The nanobody covers a patch of short strand segments and adjoining loops on a Nudix hydrolase domain-containing protein from Bacillaceae. It is a mixed surface, with charged side chains lying among hydrophobic ones and stretches of exposed backbone. All structures and outcomes here come from computation, not from measurement.

The target sequence is: MDVKRFLKGLGDRKPAIMGSEHFSKFAVFLPLLKMNNEYHLLFEVRSMQLRHQPGEICFPGGRMEPDDRTAKETAMRETSEELGIPITSLSEVYPLDYVIPGFGKRIIYPYVGLIEQGTEIRPNPQEVETVFTVPLSYLQSVEPECYKINFKIAPEKNFPLHLIPGGKNYNWQIKQMDEYFYYYKDYVIWGLTASILKHFLDLTAKSAKEQDRFTE

The starting nanobody is: QVQLVETGGGLVQPGGSLRLSCTASGFIFSYFTMHWVRQAPGKGLEWLSSINPDGSFTSYADSVKGRFTISRDNAKNTLYLQMNSLQPDDTAVYFCARIRYGVGPLVPLYWGQGTQVTVSS

The two are predicted to dock like this:
Amino acid sequence: MDVKRFLKGLGDRKPAIMGSEHFSKFAVFLPLLKMNNEYHLLFEVRSMQLRHQPGEICFPGGRMEPDDRTAKETAMRETSEELGIPITSLSEVYPLDYVIPGFGKRIIYPYVGLIEQGTEIRPNPQEVETVFTVPLSYLQSVEPECYKINFKIAPEKNFPLHLIPGGKNYNWQIKQMDEYFYYYKDYVIWGLTASILKHFLDLTAKSAKEQDRFTE
Amino acid sequence: QVQLVETGGGLVQPGGSLRLSCTASGFIFSYFTMHWVRQAPGKGLEWLSSINPDGSFTSYADSVKGRFTISRDNAKNTLYLQMNSLQPDDTAVYFCARIRYGVGPLVPLYWGQGTQVTVSS
Repeated sequence: MDVKRFLKGLGDRKPAIMGSEHFSKFAVFLPLLKMNNEYHLLFEVRSMQLRHQPGEICFPGGRMEPDDRTAKETAMRETSEELGIPITSLSEVYPLDYVIPGFGKRIIYPYVGLIEQGTEIRPNPQEVETVFTVPLSYLQSVEPECYKINFKIAPEKNFPLHLIPGGKNYNWQIKQMDEYFYYYKDYVIWGLTASILKHFLDLTAKSAKEQDRFTE
Repeated sequence: QVQLVETGGGLVQPGGSLRLSCTASGFIFSYFTMHWVRQAPGKGLEWLSSINPDGSFTSYADSVKGRFTISRDNAKNTLYLQMNSLQPDDTAVYFCARIRYGVGPLVPLYWGQGTQVTVSS
């Protein structure tokens, strides 16, 4: 191997997250729609008949397909299919920050955008039980409940504990995750959906403070 | 005080029909998705159907799809379940409910006393 040729080849390379080439790739869409002169964020309730996570609350979205050229295309296609709306009714579609939930076996590309006012939403009943909207002002005015989930390190049965300092008494670092809960009417938004929602709301709060500093 | 009161149950022969009613009080009925659930003897709760606040979107469990029809009259604060082609395994206590969504399987927040439906020859 020519080490110098290899090193120079790295100069043109764009770094990535290690192992991300094997991640399952998903996109979600945070739909905003104007109702009664204020914006609402739209959520799906998963069909009660689904095998996995029946009745849980999520944003429209799904797995990237081979024909999707970008995660944005996935987000818009899945939203159109699940909500029964034309893809042309979606506008001002911008990316949010990427999410790697849990132990990094998947990546989620969230997008936010507008559903055109007056669009009739006809959810696909095979996937969606119903949809609901929450005023953005309400979400911005509440603090979610926050709980900790602690992760316990449990090595496999034949892990070579005799090779590490302390053996079975090795001091594994405890990992914690925040779990957020938002309540609205009879709906509880939690888990991945709540974490994406909270991050979006934090971005809106930063933007509002910056806009106030530049108004004259 | 949220109250849900079911009526219209009874004894019916296989293939027969019943219409259940649920009268709601103590909350703004037209703001909420409403549900029908049932509990057969010795069994857990089974979700049957839902209807959104304005009645424009309904959903049904596979076990009752095509036989049962959910509807609501928001002016009368009343939820309905039309049950056709009843079979013995439809025998249960039927409840109308408000259900908490987002936390996994069926979790009723409020439900009534129920009305007994018995399908027997």

Numbering runs sequentially along each chain and follows no antibody scheme. Each mutant is built on the current lead, initially the starting nanobody, and compared with it. Replacements are always in the binder.

The first mutant changes Thr33 to Asn in CDR1, where the threonine only grazes target Tyr187. Predicted binding is stronger, and this becomes the current lead. Asn33 hydrogen-bonds to the tyrosine, probably because its amide reaches farther than the threonine hydroxyl.

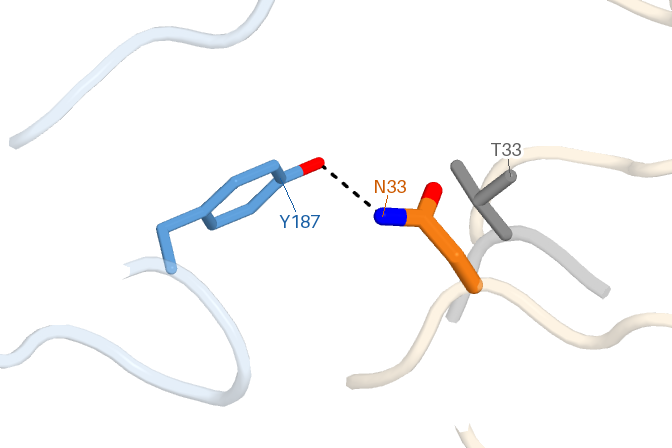
Thr33 to Asn beside target Tyr187, with the old side chain gray, the new one orange and the target blue. Each close-up shows one of several predicted models, with close polar atoms joined by dashes; some don't hold up in repeat predictions, and the text doesn't count them.

Next come Ser59 to Ala in CDR2 and Arg100 to Lys in CDR3. The serine hydrogen-bonds to target Glu129, and the arginine lies against target Val188. The mutant is predicted to bind much worse and cannot be placed reliably on the target. Alanine lacks the bonding hydroxyl, but either replacement could be responsible.

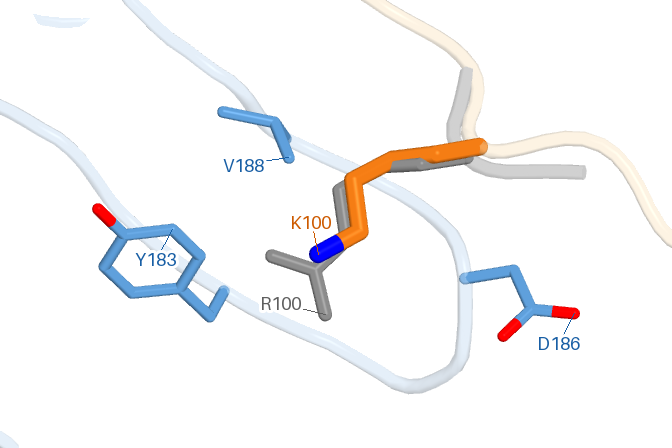
Arg100 to Lys, with target Tyr183, Asp186 and Val188.

Gly102 to Gln alters a CDR3 residue whose backbone hydrogen-bonds to target Trp190 and to the backbone of target Gly55. Predicted binding is far weaker, with no dependable model of the complex. Such a close approach between main chains probably leaves little room for a side chain.

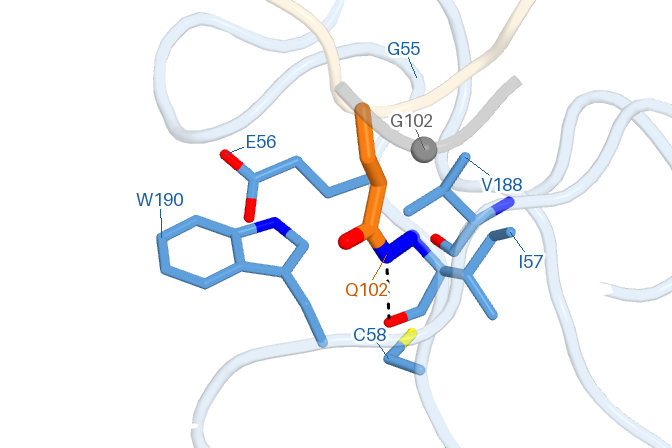
Gln in place of Gly102, near target Gly55, Glu56, Val188 and Trp190.

Gly102 to Glu puts an acid at the same contact with target Gly55 and Trp190. This mutant is also predicted to bind much worse, and its placement is uncertain. Since neutral glutamine fares poorly too, charge alone is an unlikely explanation.

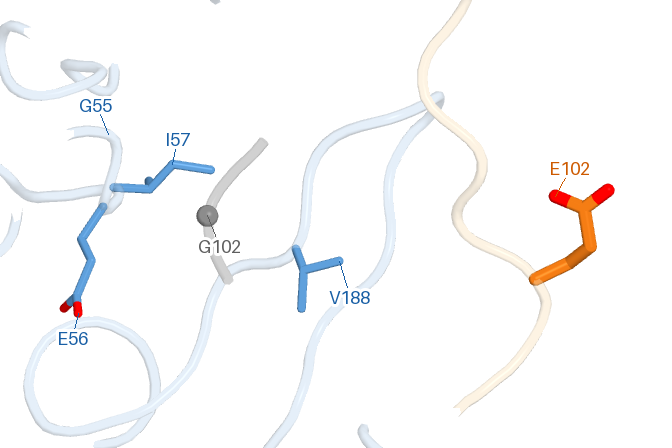
Gly102 to Glu, laid onto the earlier design's pose beside target Gly55, Glu56, Ile57 and Val188.

In CDR3, Arg98 to Lys replaces a side chain that rests against target Asp186 and forms a salt bridge with it. Predicted binding is much weaker, and no convincing arrangement emerges. Lysine keeps the charge, so the site seems to need the reach of arginine or its flat guanidinium group, which suits a carboxylate well.

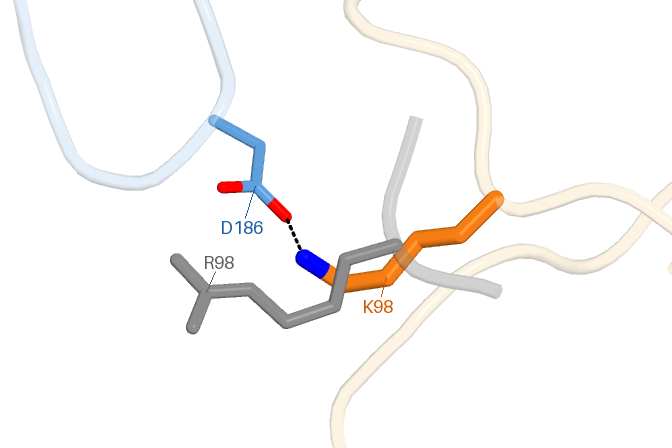
Arg98 to Lys beside target Asp186.

Phe32 to Leu exchanges the CDR1 ring that lies against target Lys185 and Asp186 for a branched chain. The mutant is predicted to bind far worse. Its contacts cannot be read with confidence, but hydrophobicity alone apparently does not substitute for the flat ring.

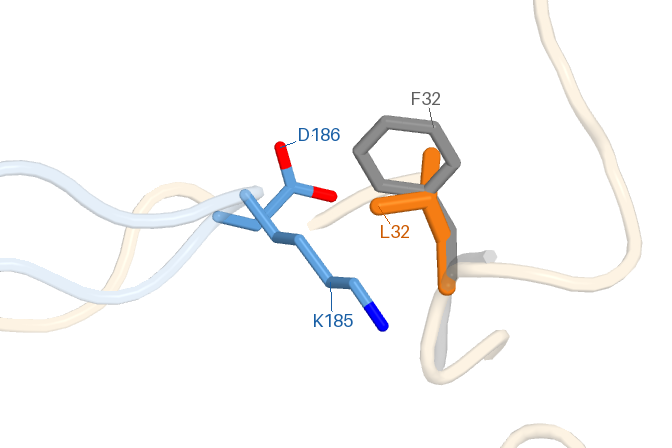
Phe32 to Leu, superimposed on the earlier design's pose with target Lys185 and Asp186.

Another mutant pairs Asn33 to Val with Val103 to Ile. The asparagine bonds to target Tyr187, while Val103 in CDR3 touches target Val188. Predicted binding is weaker. Ile103 keeps its contact, but Val33 merely brushes the tyrosine. The lost hydrogen bond is the likelier cause, although the two replacements are not tested separately.

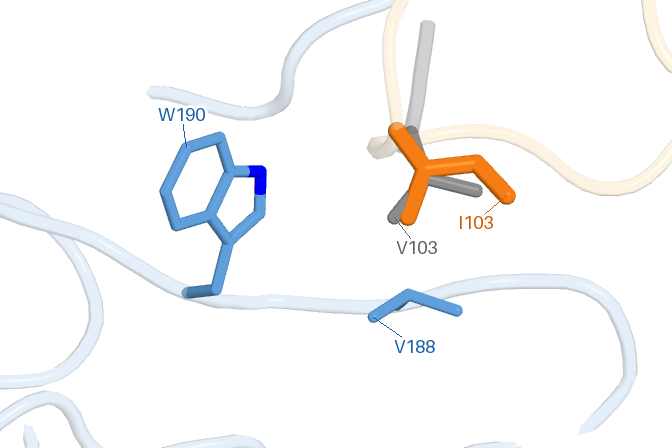
Val103 to Ile, with target Val188 and Trp190.

Phe32 to Asn puts a small amide where the ring meets target Lys185 and Asp186. This mutant is predicted to bind worse, and its position on the target is unresolved. Losing the ring's broad face is a plausible cause, though the contacts do not explain why asparagine costs less than leucine.

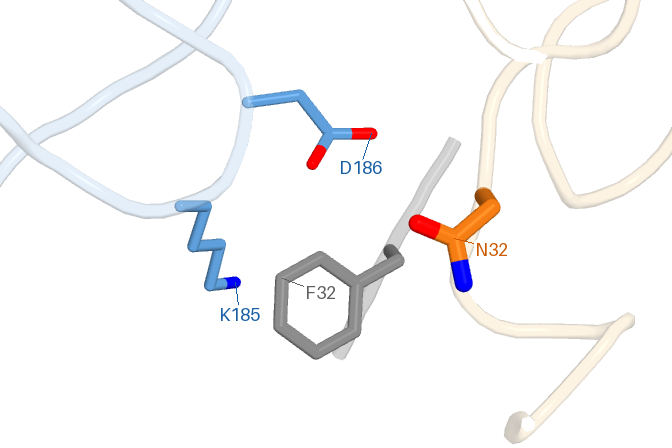
Phe32 to Asn next to target Lys185 and Asp186.

Gly102 to Arg brings a long, positive side chain to the backbone contact with target Gly55 and Trp190. Predicted binding is far weaker, again without a trustworthy complex. Neutral, acidic and basic replacements all suffer, which suggests a need for glycine's small size or its unusual backbone freedom.

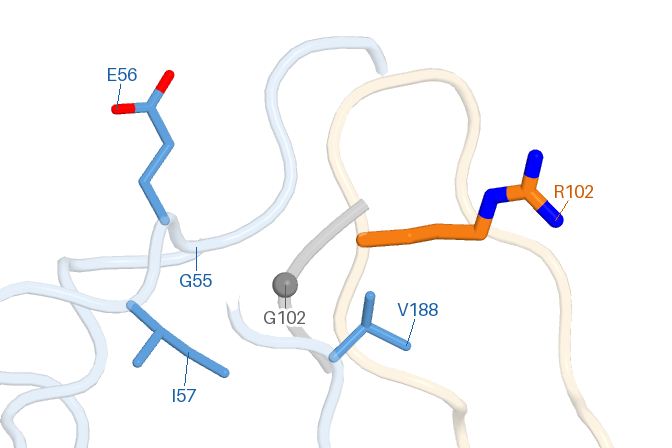
Gly102 to Arg among target Gly55, Glu56, Ile57 and Val188.

The neighboring replacement is Tyr101 to Leu. The tyrosine touches target Val45, Met48 and Tyr187, and its backbone hydrogen-bonds to the backbones of target Asp186 and Val188. The mutant is predicted to bind better, so Leu101 joins Asn33 in the current lead. Leucine retains the backbone bonds and the Tyr187 contact while giving up Val45 and Met48. A smaller side chain may let the backbones pair more comfortably, but the contacts alone do not explain the gain.

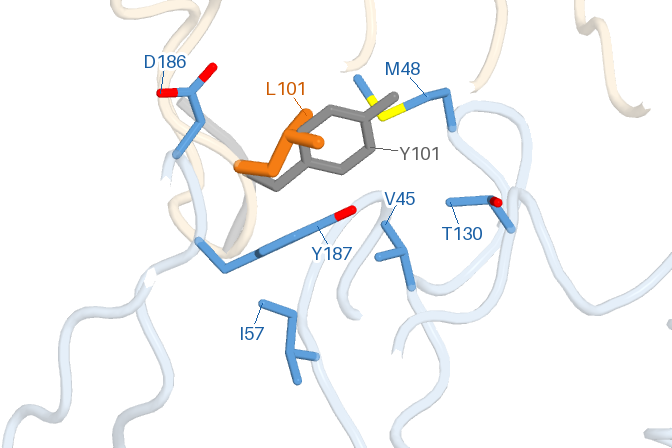
Tyr101 to Leu, with target Val45, Met48, Asp186 and Tyr187.

Phe32 to Glu and Asn33 to Met together alter the CDR1 residues that contact target Lys185, Asp186 and Tyr187. Predicted binding is much weaker, and the complex is poorly defined. Glutamate removes the ring and could repel Asp186, while methionine lacks the bonding amide. Their shares of the loss cannot be separated.

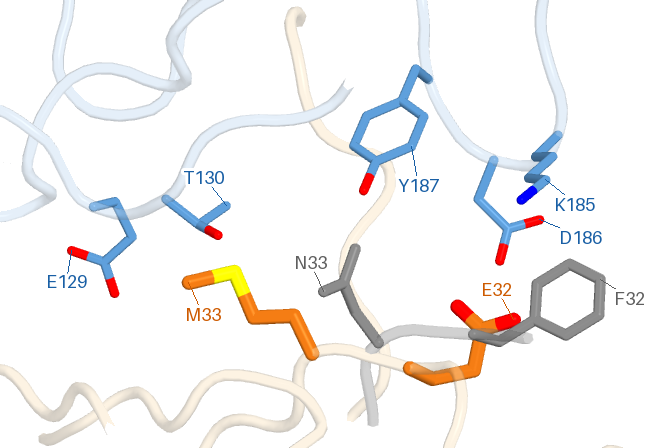
Phe32 to Glu and Asn33 to Met, with target Glu129, Thr130, Lys185, Asp186 and Tyr187.

Tyr31 to Asp in CDR1 comes with Phe57 to Ile in CDR2. In the current lead, the tyrosine hardly reaches target Lys185 and the phenylalanine sits against target Pro123. Predicted binding is stronger, and both replacements are carried forward. Asp31 makes a backbone hydrogen bond with Lys185, and binder Ile57 contacts target Thr130 as well as Pro123. An acid may suit the nearby lysine, and a branched aliphatic chain may fit the proline and threonine, but neither can be credited alone.

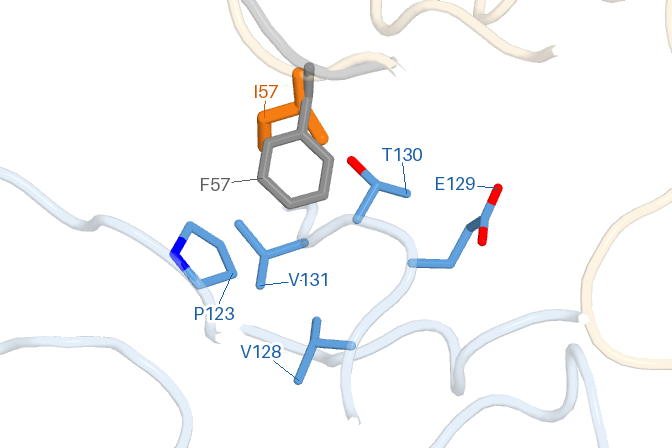
Phe57 to Ile, with target Pro123, Glu129, Thr130 and Val131.

The next mutant combines Ile57 to Ser with Arg100 to Asn, changing the contacts with target Pro123 and Thr130 and with target Val188, respectively. It is predicted to bind far worse. Ser57 hydrogen-bonds to the backbone of target Glu129 and Asn100 still touches Val188, but binder Asp31 loses its bond to target Lys185. The new polar contact probably cannot make up for that loss and for the reduced nonpolar surface.

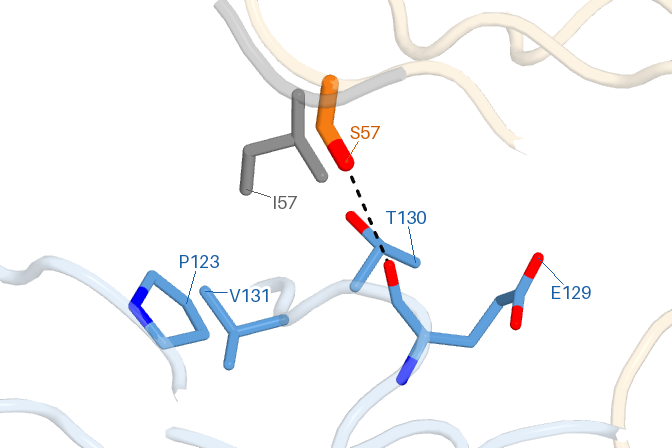
Binder Ile57 to Ser, with target Pro123, Glu129, Thr130 and Val131.

Ser59 to Asp is paired with Ile99 to Lys. The serine bonds to target Glu129, and the CDR3 isoleucine has only a glancing contact with target Asp186. Predicted binding is much weaker, with no reliable placement. Aspartate may repel Glu129, although the lysine could also disturb CDR3.

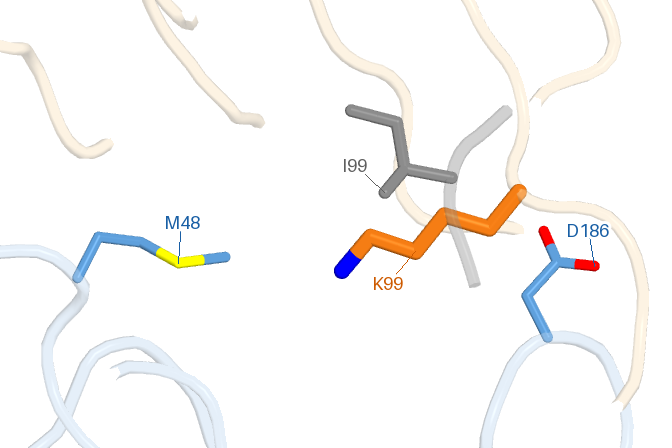
Ile99 to Lys, laid onto the earlier design's pose near target Met48 and Asp186.

Phe32 to Tyr adds a hydroxyl to the ring against target Lys185 and Asp186, while Val107 to Ile changes a CDR3 residue with no persistent target contact. Predicted binding is essentially unchanged, and the current lead stays. Tyr32 keeps the same partners and Ile107 gains none, suggesting that the ring matters and the hydroxyl is tolerated.

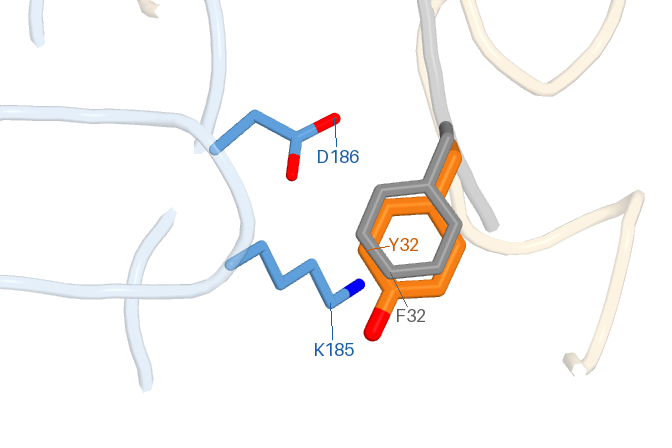
Phe32 to Tyr beside target Lys185 and Asp186.

Phe32 to Trp sets a larger ring system where phenylalanine meets target Lys185 and Asp186. The mutant is predicted to bind worse. Trp32 retains both partners, and binder Asp62 now touches target Gln49, but binder Arg98 loses its packing against Asp186. The bulkier indole may shift the nanobody enough to loosen that contact.

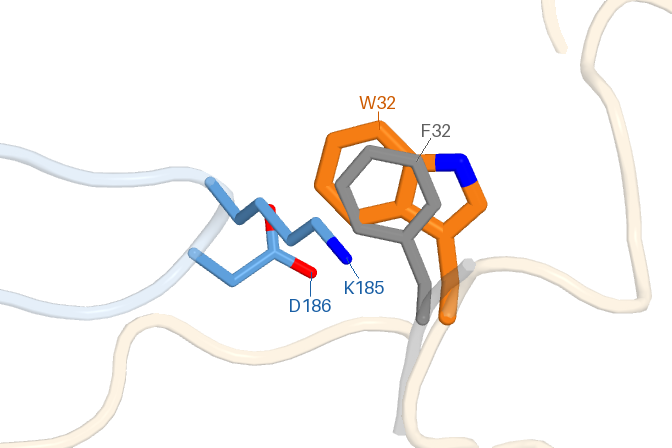
Phe32 to Trp, with target Lys185 and Asp186.

The best design carries Tyr31 to Asp, Thr33 to Asn, Phe57 to Ile and Tyr101 to Leu. It is predicted to bind far better than the start, with a confidently modelled interface.

Its sequence is: QVQLVETGGGLVQPGGSLRLSCTASGFIFSDFNMHWVRQAPGKGLEWLSSINPDGSITSYADSVKGRFTISRDNAKNTLYLQMNSLQPDDTAVYFCARIRLGVGPLVPLYWGQGTQVTVSS

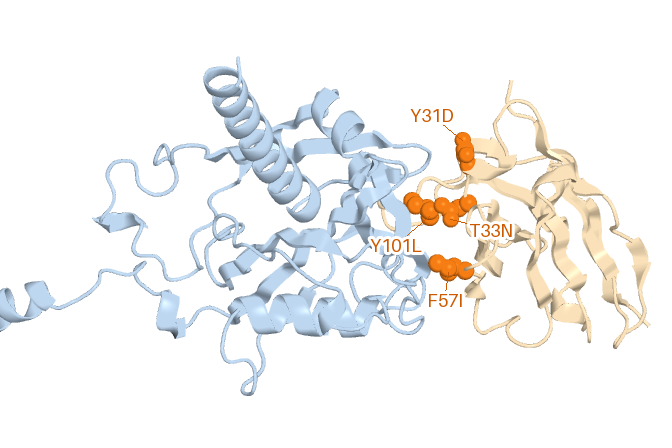
The whole final complex, with the target pale blue, the binder pale orange and side chains that differ from the start as orange spheres.

The predictions favor a binder built around the target stretch from Lys185 to Val188. In CDR3, that means arginine at 98 for the salt bridge to target Asp186, leucine over tyrosine at 101 where the backbones pair, and glycine at 102 against target Gly55 and Trp190. Binder Arg100 and Val103 cover target Val188. In CDR1, they favor a single aromatic ring at 32 and asparagine at 33 to bond with target Tyr187.

On the less certain evidence of paired replacements, they also favor aspartate at binder position 31, isoleucine at 57 against target Pro123 and Thr130, and serine at 59 facing target Glu129. The things to avoid, by these predictions, are long side chains at 102, lysine at 98, a nonaromatic or oversized residue at 32, and probably an acid at 59.